# Substitutions at a nanobody interface with the ferritin-like protein YciE

## The starting interface

The target was YciE, a ferritin-like metal-binding protein from Oceanospirillaceae, and the binder was a nanobody. Structures and binding changes alike were computed by a prediction model; nothing was measured in the laboratory. Residues are numbered sequentially along each chain, not by an antibody scheme.

Target sequence: MSYRTVGDILEFSEGLHRHASALYEQLRDDTQRERVDMMLKLLADHEQRLATALERYRDGNKAAILNEWHQFEAADVADIVMDAKELHMDISVTELVQLALKVDDYLISAYQQLAAEASSAEVRALFEDLANLEQAEKISAVRAALSVDDW

Starting nanobody sequence: QVQLVESGGGSVQAGGSLRLSCAASGNTSGIKAMGWFRQAPGKEREGVAALNWRSGNTYYADSVKGRFTVSLDNAKNTVYLQMNSLKPEDTALYYCAASFFFFGDVIFNEKLYDYWGQGTQVTVSA

The predicted pose of the binder on its target:
């Protein structure tokens, strides 16, 4: 059973998004397929925006909120951290979206649980906001995939 | 994107010392940890030493504790690995790596490292 501060949870979430963005950008260097490249760019930018938002949440909150301890199992890090091997040269737009949604779904579920277990209204609101932000990113990624495929 | 360039490798006799350098360039925003890994011929790559980018706290594999020191020069965006009392089993290709994550209990998990250098060879003669 693991405990993490709110600040630690935000840093972990930021790391997941920056890691995904970096992997998408690295595959762009290797791919020659224009639609896949376009989707990689869109996903990398969306992941970067989410990472920046998480950094701002961390910077904009009081130390008391950030230092609050919660039961948080950082799920098997190997299982949730995006693996570069899954981003192979032949990957489809559909497969890319599926990989992106895996991280989003994990974080949405984690934030919802943390909000439900929150000891204060401020921590609850923070994780509710983060769940909503991740949900919006999930919708945006699906819409982008549909646009790329329609060409 | 971050580029990592290692230097300082070479050949030395057992008991000798070497200092490896890893210069980081590009957008280092969001980097939380830097680490040194090594791969001996016929073996899997393993973690050697790592540090927390912000706090400077350091971590070492048991096989190198007391002999190796990792350090950071913030002004140069450069991480060093000072290797003293070198042994033939330290012979390996040494890689510098950077991570967006810092969890001390998994600091040597390669999957967490997003950028890697090309490696620098260290050879220690008996």
């Amino acid at each position: 059973m693991s405990y993490r501060t709110v600040g630690d949870i935000l840093e972990f979430s930021e790391g997941l998004h920056r890691h995904a963005s970096a992997l998408y950008e690295q595959l762009r260097d290797d791919t020659q397929r224009e639609r896949v490249d376009m989707m990689l760019k869109l996903l990398a930018d969306h992941e970067q925006r989410l990472a920046t938002a998480l950094e701002r949440y961390r910077d904009g909150n009081k130390a008391a909120i950030l230092n609050e301890w919660h039961q948080f199992e950082a799920a098997d890090v190997a299982d949730i951290v995006m693996d570069a091997k899954e981003l192979h040269m032949d990957i489809s737009v559909t497969e890319l979206v599926q990989l992106a949604l895996k991280v989003d779904d994990y974080l949405i579920s984690a934030y919802q649980q943390l909000a439900a277990e929150a000891s204060s209204a401020e921590v609850r609101a923070l994780f509710e906001d983060l769940a909503n932000l991740e949900q919006a990113e999930k919708i945006s990624a699906v819409r982008a995939a549909l646009s790329v495929d329609d060409w | 994107q971050v580029q990592l360039v290692e230097s300082g490798g070479g050949s030395v006799q057992a008991g000798g010392s070497l200092r490896l350098s890893c210069a980081a360039s590009g957008n280092t925003s969001g980097i939380k940890a830097m680490g040194w890994f090594r791969q001996a011929p016929g073996k899997e790559r393993e973690g050697v030493a790592a540090l927390n980018w912000r706090s400077g706290n350091t971590y070492y594999a048991d096989s190198v504790k007391g002999r190796f020191t990792v350090s950071l020069d913030n002004a140069k965006n450069t991480v060093y690995l000072q290797m003293n009392s070198l042994k033939p089993e330290d012979t390996a290709l040494y890689y510098c790596a950077a991570s967006f994550f810092f969890f001390g209990d998994v600091i040597f998990n390669e999957k967490l490292y997003d950028y890697w250098g090309q490696g620098t060879q260290v050879t220690v003669s008996a």

The modelled nanobody sat on a largely helical surface of YciE, with CDR3 supplying most of the contacts. Binder F101 and F103 lay against nonpolar target residues including F12, L16, V77 and V81, while F100 covered R18 and H19. K111 reached the loop around V81 and D83, and L112 rested on V77 and V81. D114 contacted H19 and Q26. In CDR1, K32 faced the acidic E11 and E14, and R54 in CDR2 formed a salt bridge with E11.

## The ends of CDR3: positions 100, 109 and 111

The first variant combined F100W + K111R. In the starting design, F100 packed against target R18 and H19, while the K111 side chain hydrogen-bonded to the backbone of A78 and V81 and lay against A78, V81 and D83. The variant fell far behind in the prediction, and the starting design remained the incumbent. Neither new side chain could be placed with confidence, so the contacts do not show which substitution was responsible.

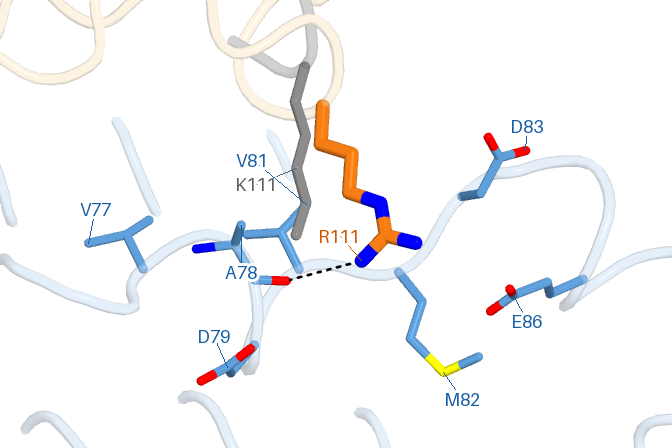
Close-up of K111R near target residues V77, A78, D79, V81, M82, D83 and E86, with the old side chain in gray, the new one in orange and the target in blue. Dashes in these pictures mark polar contacts in a single prediction; the discussion ignores those that don't recur across predictions.

The next variant, N109R, changed a CDR3 residue that had made no steady contact with the target. It came out ahead in the prediction and became the incumbent. R109 formed a salt bridge with target D79, although K111 lost its packing on A78. The likely reason is the new pairing of opposite charges.

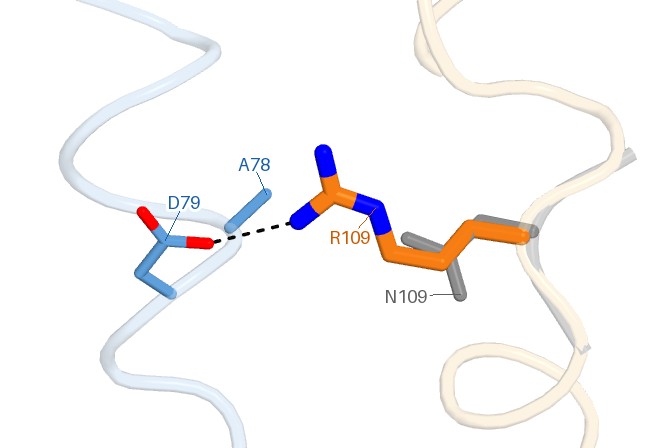
Close-up of N109R near target residues A78 and D79.

## The R18 and H19 surface

G30Y + F100Y + F101I came next. G30 had only grazed target E14 and R18; F100 covered G15, R18 and H19; F101 packed among F12, G15, L16, H19 and V81. The variant brought a predicted gain, and all three substitutions were carried forward. Y30 now packed on R18 and E55 and hydrogen-bonded to E55. Y100 kept only its R18 contact, and I101 kept the full set held by F101, while K111 lost its hydrogen bond to the V81 backbone. The new polar and packing contacts of Y30 may have helped, but the three effects cannot be separated.

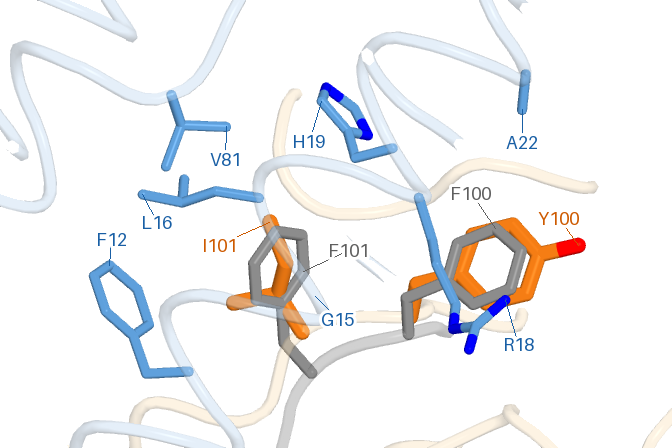
Close-up of F101I and F100Y near target residues F12, G15, L16, R18, H19, A22 and V81.

Y100N + I101L altered two of those positions again: Y100, against target R18, and I101, in its nonpolar surroundings. A large predicted loss followed, leaving the incumbent in place. The new contacts could not be resolved. Asparagine lacks tyrosine's aromatic ring, which may have mattered, but the share due to I101L is unknown.

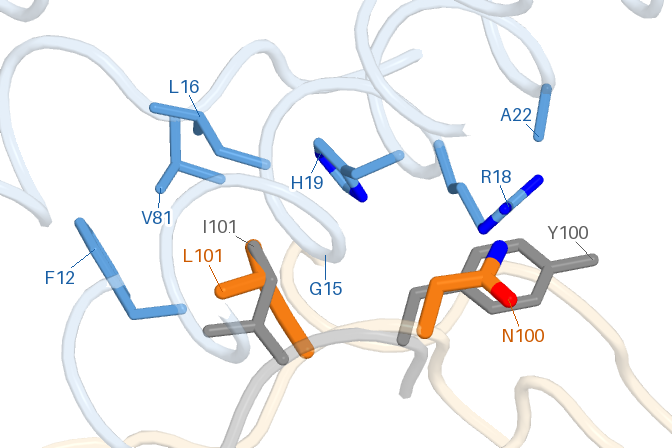
Close-up of I101L and Y100N near target residues F12, G15, L16, R18, H19, A22 and V81.

Y100D tested position 100 alone, placing an acid where tyrosine had packed on the basic R18. It was predicted to weaken binding greatly, and the incumbent stood. No reliable contact could be assigned to D100. An opposite charge near R18 apparently did not make up for the lost aromatic surface.

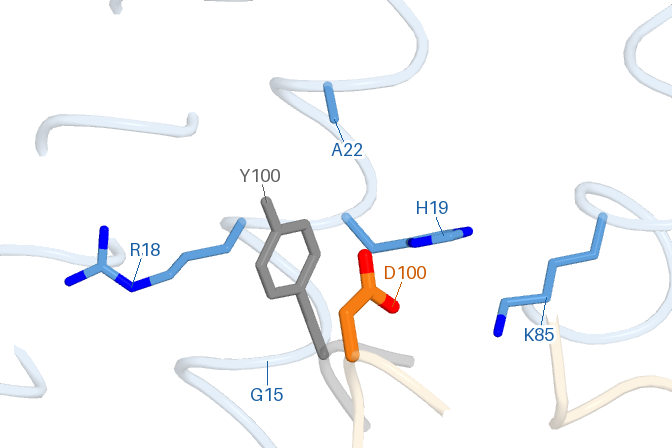
Close-up of Y100D near target residues G15, R18, H19, A22 and K85.

## The A78 to V81 edge and its neighbors

K111R + L112Y changed adjacent residues. K111 hydrogen-bonded through its side chain to the A78 backbone and packed on V81 and D83; L112 packed on V81. The variant ended far behind the incumbent, which was retained. R111 switched to a salt bridge with target E86, while Y112 packed on V77 and V81 and hydrogen-bonded to the A78 backbone. Y100 gained contact with G15, but I101 lost V81 and F103 lost V77. The bulkier pair may have disturbed these neighbors, at a cost the new polar contacts did not repay.

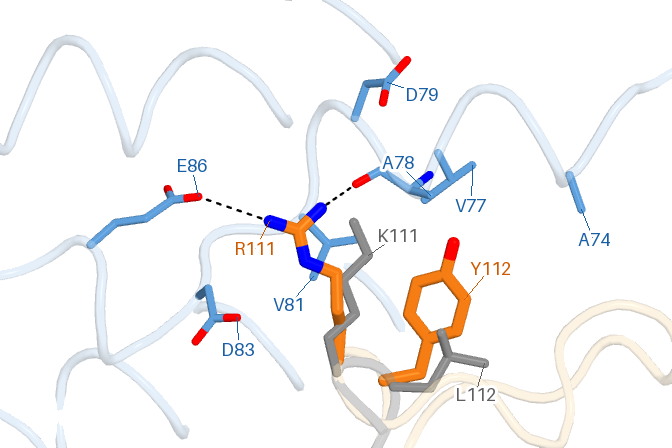
Close-up of K111R and L112Y near target residues A74, V77, A78, D79, V81, D83 and E86.

In Y30K + F103V + D114Y, the substitutions were spread across the interface. Y30 held target R18 and E55; F103 packed on R4, F12, F72, A74 and V77; D114 hydrogen-bonded to H19, packed on it, and made a backbone hydrogen bond to Q26. The prediction showed a clear loss, though not among the most severe, and the incumbent was unchanged. K30 gained a salt bridge with E55 but sat near the like-charged R18. V103 kept only F12 and A74, and Y114 moved to A22, L23 and Q26. Elsewhere, D105 came close to the like-charged E73, and K111 regained the V81 backbone. The smaller reach of V103 is one plausible cause among several.

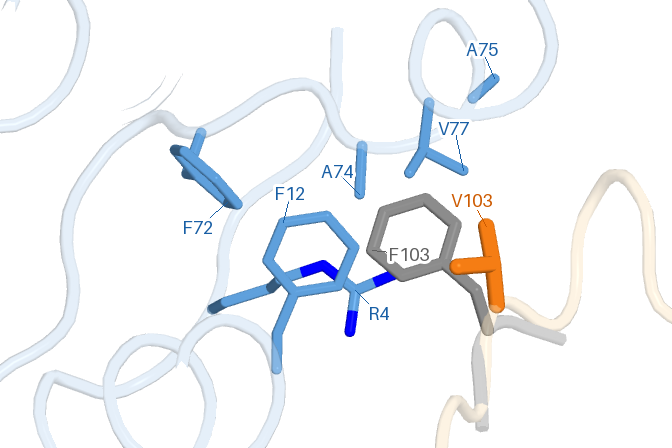
Close-up of F103V near target residues R4, F12, F72, A74, A75 and V77.

K32D + F103R introduced a charge reversal and a new charge. K32 had packed on target E11, and F103 on the mostly nonpolar group around F12, A74 and V77. Binding was predicted to weaken sharply, so neither substitution was kept. Both new side chains lacked a dependable placement. An acid facing E11 would be expected to repel it, although R103 may have contributed as much.

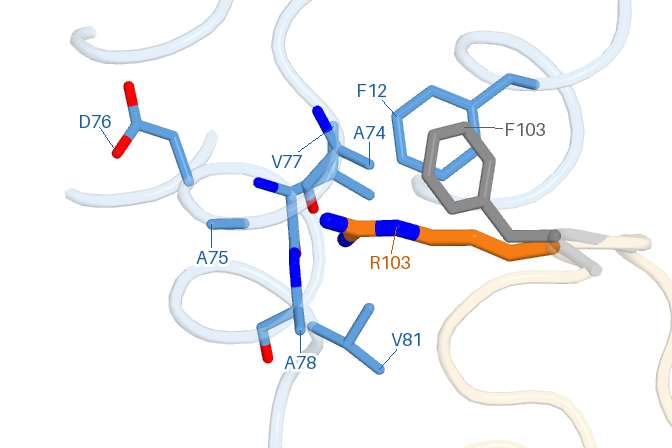
Close-up of F103R, laid onto the earlier design's pose, near target residues F12, A74, A75, D76, V77, A78 and V81.

## CDR1 and the nonpolar core of CDR3

K32M removed the positive charge from the CDR1 residue that packed on target E11. This single substitution put the variant far behind in the prediction, and K32 was retained. The model gave no trustworthy contacts for M32. Losing a positive charge beside the acidic E11 and E14 is the simplest explanation.

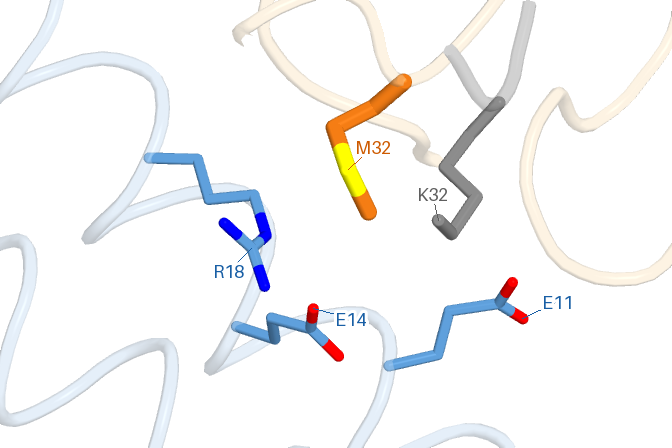
Close-up of K32M near target residues E11, E14 and R18.

Y30G + I101M + F103Y affected the R18 and E55 contacts of Y30 as well as the nonpolar packing of I101 and F103. The outcome was a large predicted loss against an unchanged incumbent. G30 made only slight contact with R18, M101 no longer touched F12, and Y103 kept F12 and V77 but lost R4, F72 and A74. V106 gained V77. Loss of the Y30 side chain probably contributed, though the variant does not isolate it.

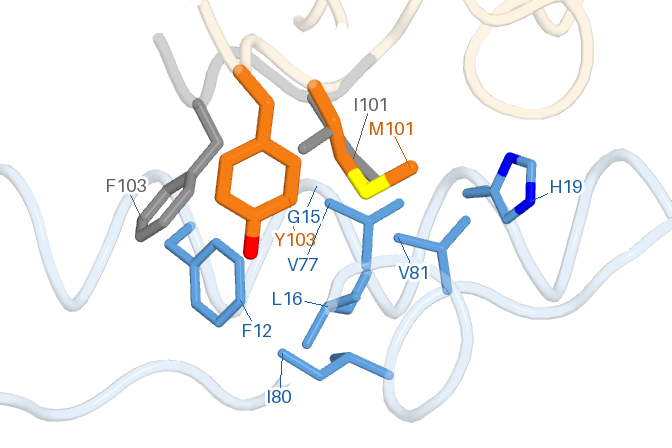
Close-up of I101M and F103Y near target residues F12, G15, L16, H19, V77, I80 and V81.

Y100P + F103W + D105R changed the residue against target R18, the large aromatic at position 103, and D105, which formed a salt bridge with R4 and packed on A74. The variant trailed the incumbent by a wide margin in the prediction and was not adopted. None of the new contacts was clear. D105R would set like charges against each other at R4, a likely but unisolated penalty.

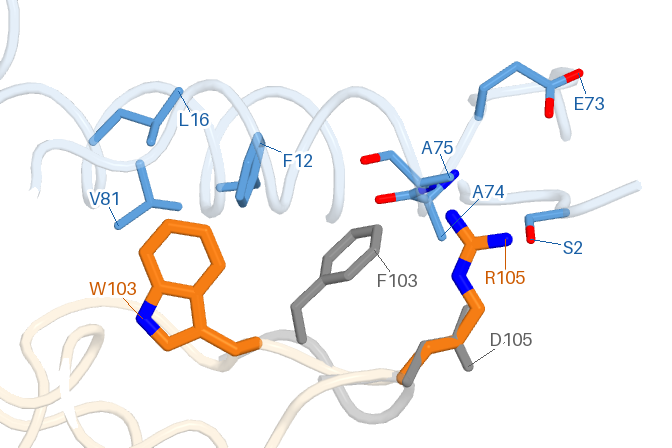
Close-up of F103W and D105R, laid onto the earlier design's pose, near target residues S2, F12, L16, E73, A74, A75 and V81.

Y30W + I101L paired a larger aromatic in CDR1 with a close relative of isoleucine in CDR3. Y30 had contacted target R18 and E55, and I101 had packed on F12, G15, L16, H19 and V81. Binding was predicted to be much weaker, and the incumbent held. L101 reproduced every contact of I101, whereas W30 kept R18 and lost E55. That lost polar contact may explain part of the result.

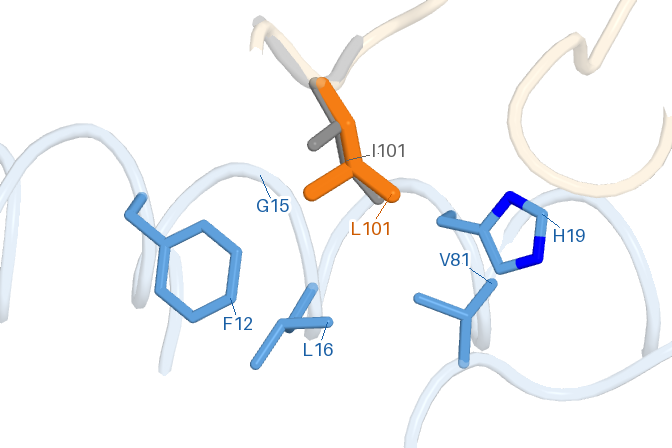
Close-up of I101L near target residues F12, G15, L16, H19 and V81.

Y30I examined position 30 by itself, replacing the tyrosine that packed on target R18 and E55 and hydrogen-bonded to E55. A large predicted loss resulted, and Y30 stayed. I30 still packed on R18 but no longer engaged E55, while Y100 gained G15 and D105 gained a hydrogen bond to S2. Isoleucine has no polar side-chain group with which to replace the E55 hydrogen bond.

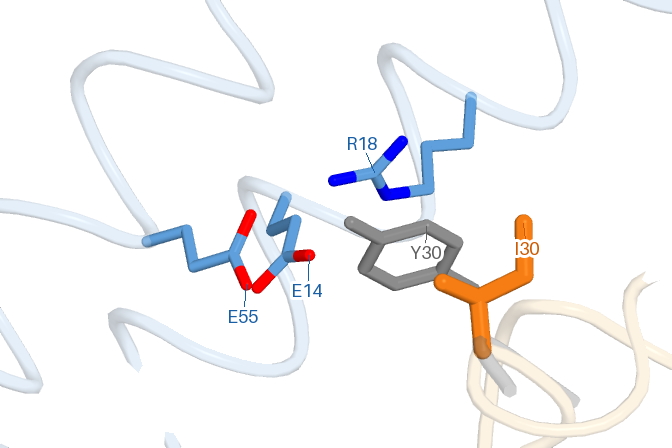
Close-up of Y30I near target residues E14, R18 and E55.

## Linked changes across CDR1 and CDR3

Y30Q + F103W + D114W replaced the residue at R18 and E55, the aromatic at position 103, and the acid beside target H19 and Q26. It finished far behind in the prediction, leaving the incumbent as before. Q30 hydrogen-bonded to R18 and packed on it but lost E55. W103 kept all the contacts of F103. W114 packed on A22, L23 and Q26, without the former H19 contacts or the backbone hydrogen bond to Q26. Y100 also gained G15, and V106 gained V77. The lost polar contacts offer a possible reason.

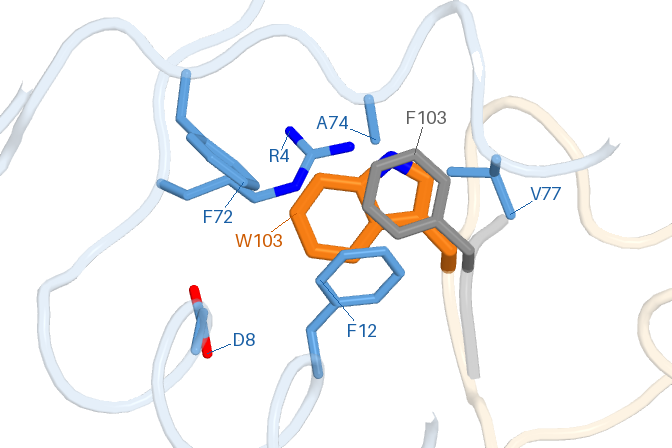
Close-up of F103W near target residues R4, D8, F12, F72, A74 and V77.

Y30W + F102V + D105W included one residue, F102, with no steady target contact. Y30 contacted R18 and E55, and D105 formed the salt bridge with R4 and packed on A74. The predicted loss was again large, and no substitution was carried forward. The new side chains had no reliable positions. Tryptophan cannot supply the negative charge that D105 offered R4, but the contacts do not apportion the loss.

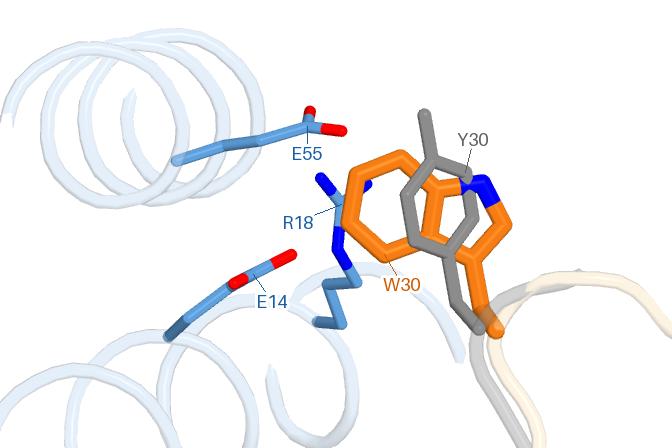
Close-up of Y30W, laid onto the earlier design's pose, near target residues E14, R18 and E55.

Y30W + Y100L changed both tyrosines that packed on target R18, including the one that also held E55. The variant was predicted to bind far more weakly, and both tyrosines were retained. W30 and L100 each still packed on R18, but the E55 contacts disappeared and K111 lost V81. Keeping contact with R18 was evidently not enough; the loss of polar groups may have contributed.

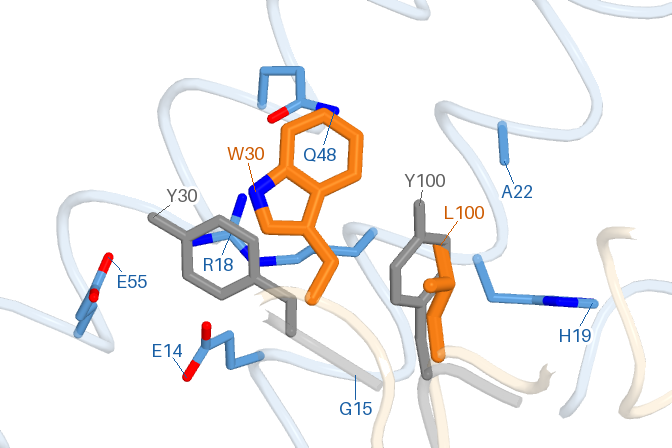
Close-up of Y100L and Y30W near target residues E14, G15, R18, H19, A22, Q48 and E55.

F103I + D114V placed smaller and nonpolar side chains in CDR3. F103 had packed on target R4, F12, F72, A74 and V77; D114 had held H19 and made the backbone hydrogen bond to Q26. The variant came out far ahead in the prediction, and both substitutions entered the new incumbent. I103 packed on A74, V77 and A78. V114 touched H19, A22 and L23 while keeping the Q26 backbone hydrogen bond. Y100 gained G15 and H19, and R109 gained A78, although I101 lost F12, H19 and V81. Nonpolar V114 suited A22 and L23, a plausible source of some of the gain, but the pair was not separated.

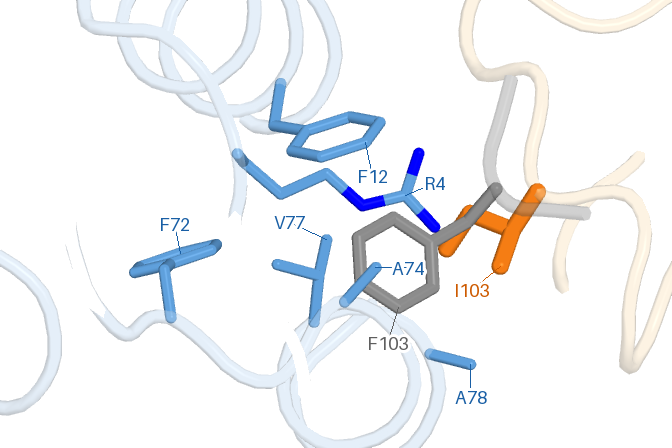
Close-up of F103I near target residues R4, F12, F72, A74, V77 and A78.

## The overall best design

The F103I + D114V variant was the overall best, and its predicted gain over the starting design was large. It also carried G30Y, F100Y, F101I and N109R.

Best nanobody sequence: QVQLVESGGGSVQAGGSLRLSCAASGNTSYIKAMGWFRQAPGKEREGVAALNWRSGNTYYADSVKGRFTVSLDNAKNTVYLQMNSLKPEDTALYYCAASYIFIGDVIFREKLYVYWGQGTQVTVSA

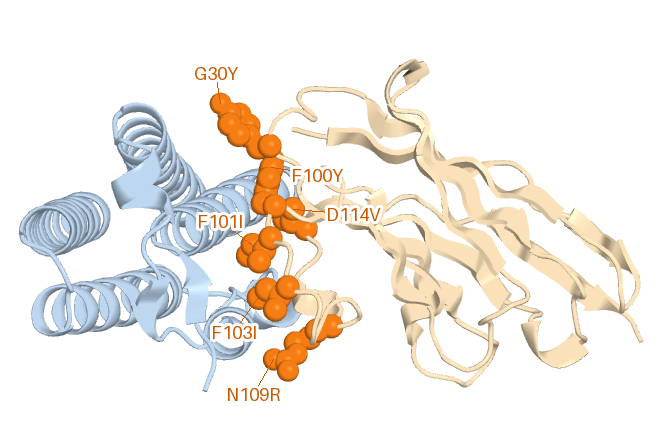
The whole final complex, with the target in pale blue, the binder in pale orange and the side chains that differ from the start as orange spheres.

## What this target wants from a binder

The predictions favor a positive charge at binder position 32, facing target E11; K32M alone brought a large predicted loss. R54 also paired with E11, but it was never varied. At position 30, tyrosine is favored for reaching both R18 and E55. Isoleucine failed there alone in the prediction, and glycine, lysine, glutamine and tryptophan did so only in combinations.

Position 100 favors tyrosine against G15, R18 and H19. Aspartate alone was strongly disfavored, so charge attraction to R18 is a poor substitute for an aromatic side chain. Position 109 favors arginine, whose pairing with D79 is supported by a single-substitution gain.

Nonpolar side chains suit the target's A74, V77, A78 and V81, supplied by I103 and L112, while I101 covers G15 and L16. V114 suits A22 and L23. The evidence for I103 and V114 comes from their joint gain, and bulkier aromatics at 114 appeared only in losing combinations. K111 is favored for its side-chain hydrogen bonds to the backbone of A78, D79 and V81; arginine there lost in both pairings tried.

The predictions therefore advise against removing the charge at 32, giving up the E55 contact at 30, or putting an acid at 100. They also caution, less firmly, against charge at 103 and enlargement at 111 and 112. Matching old contacts was no guarantee of a good outcome, as the I101L and F103W combinations showed.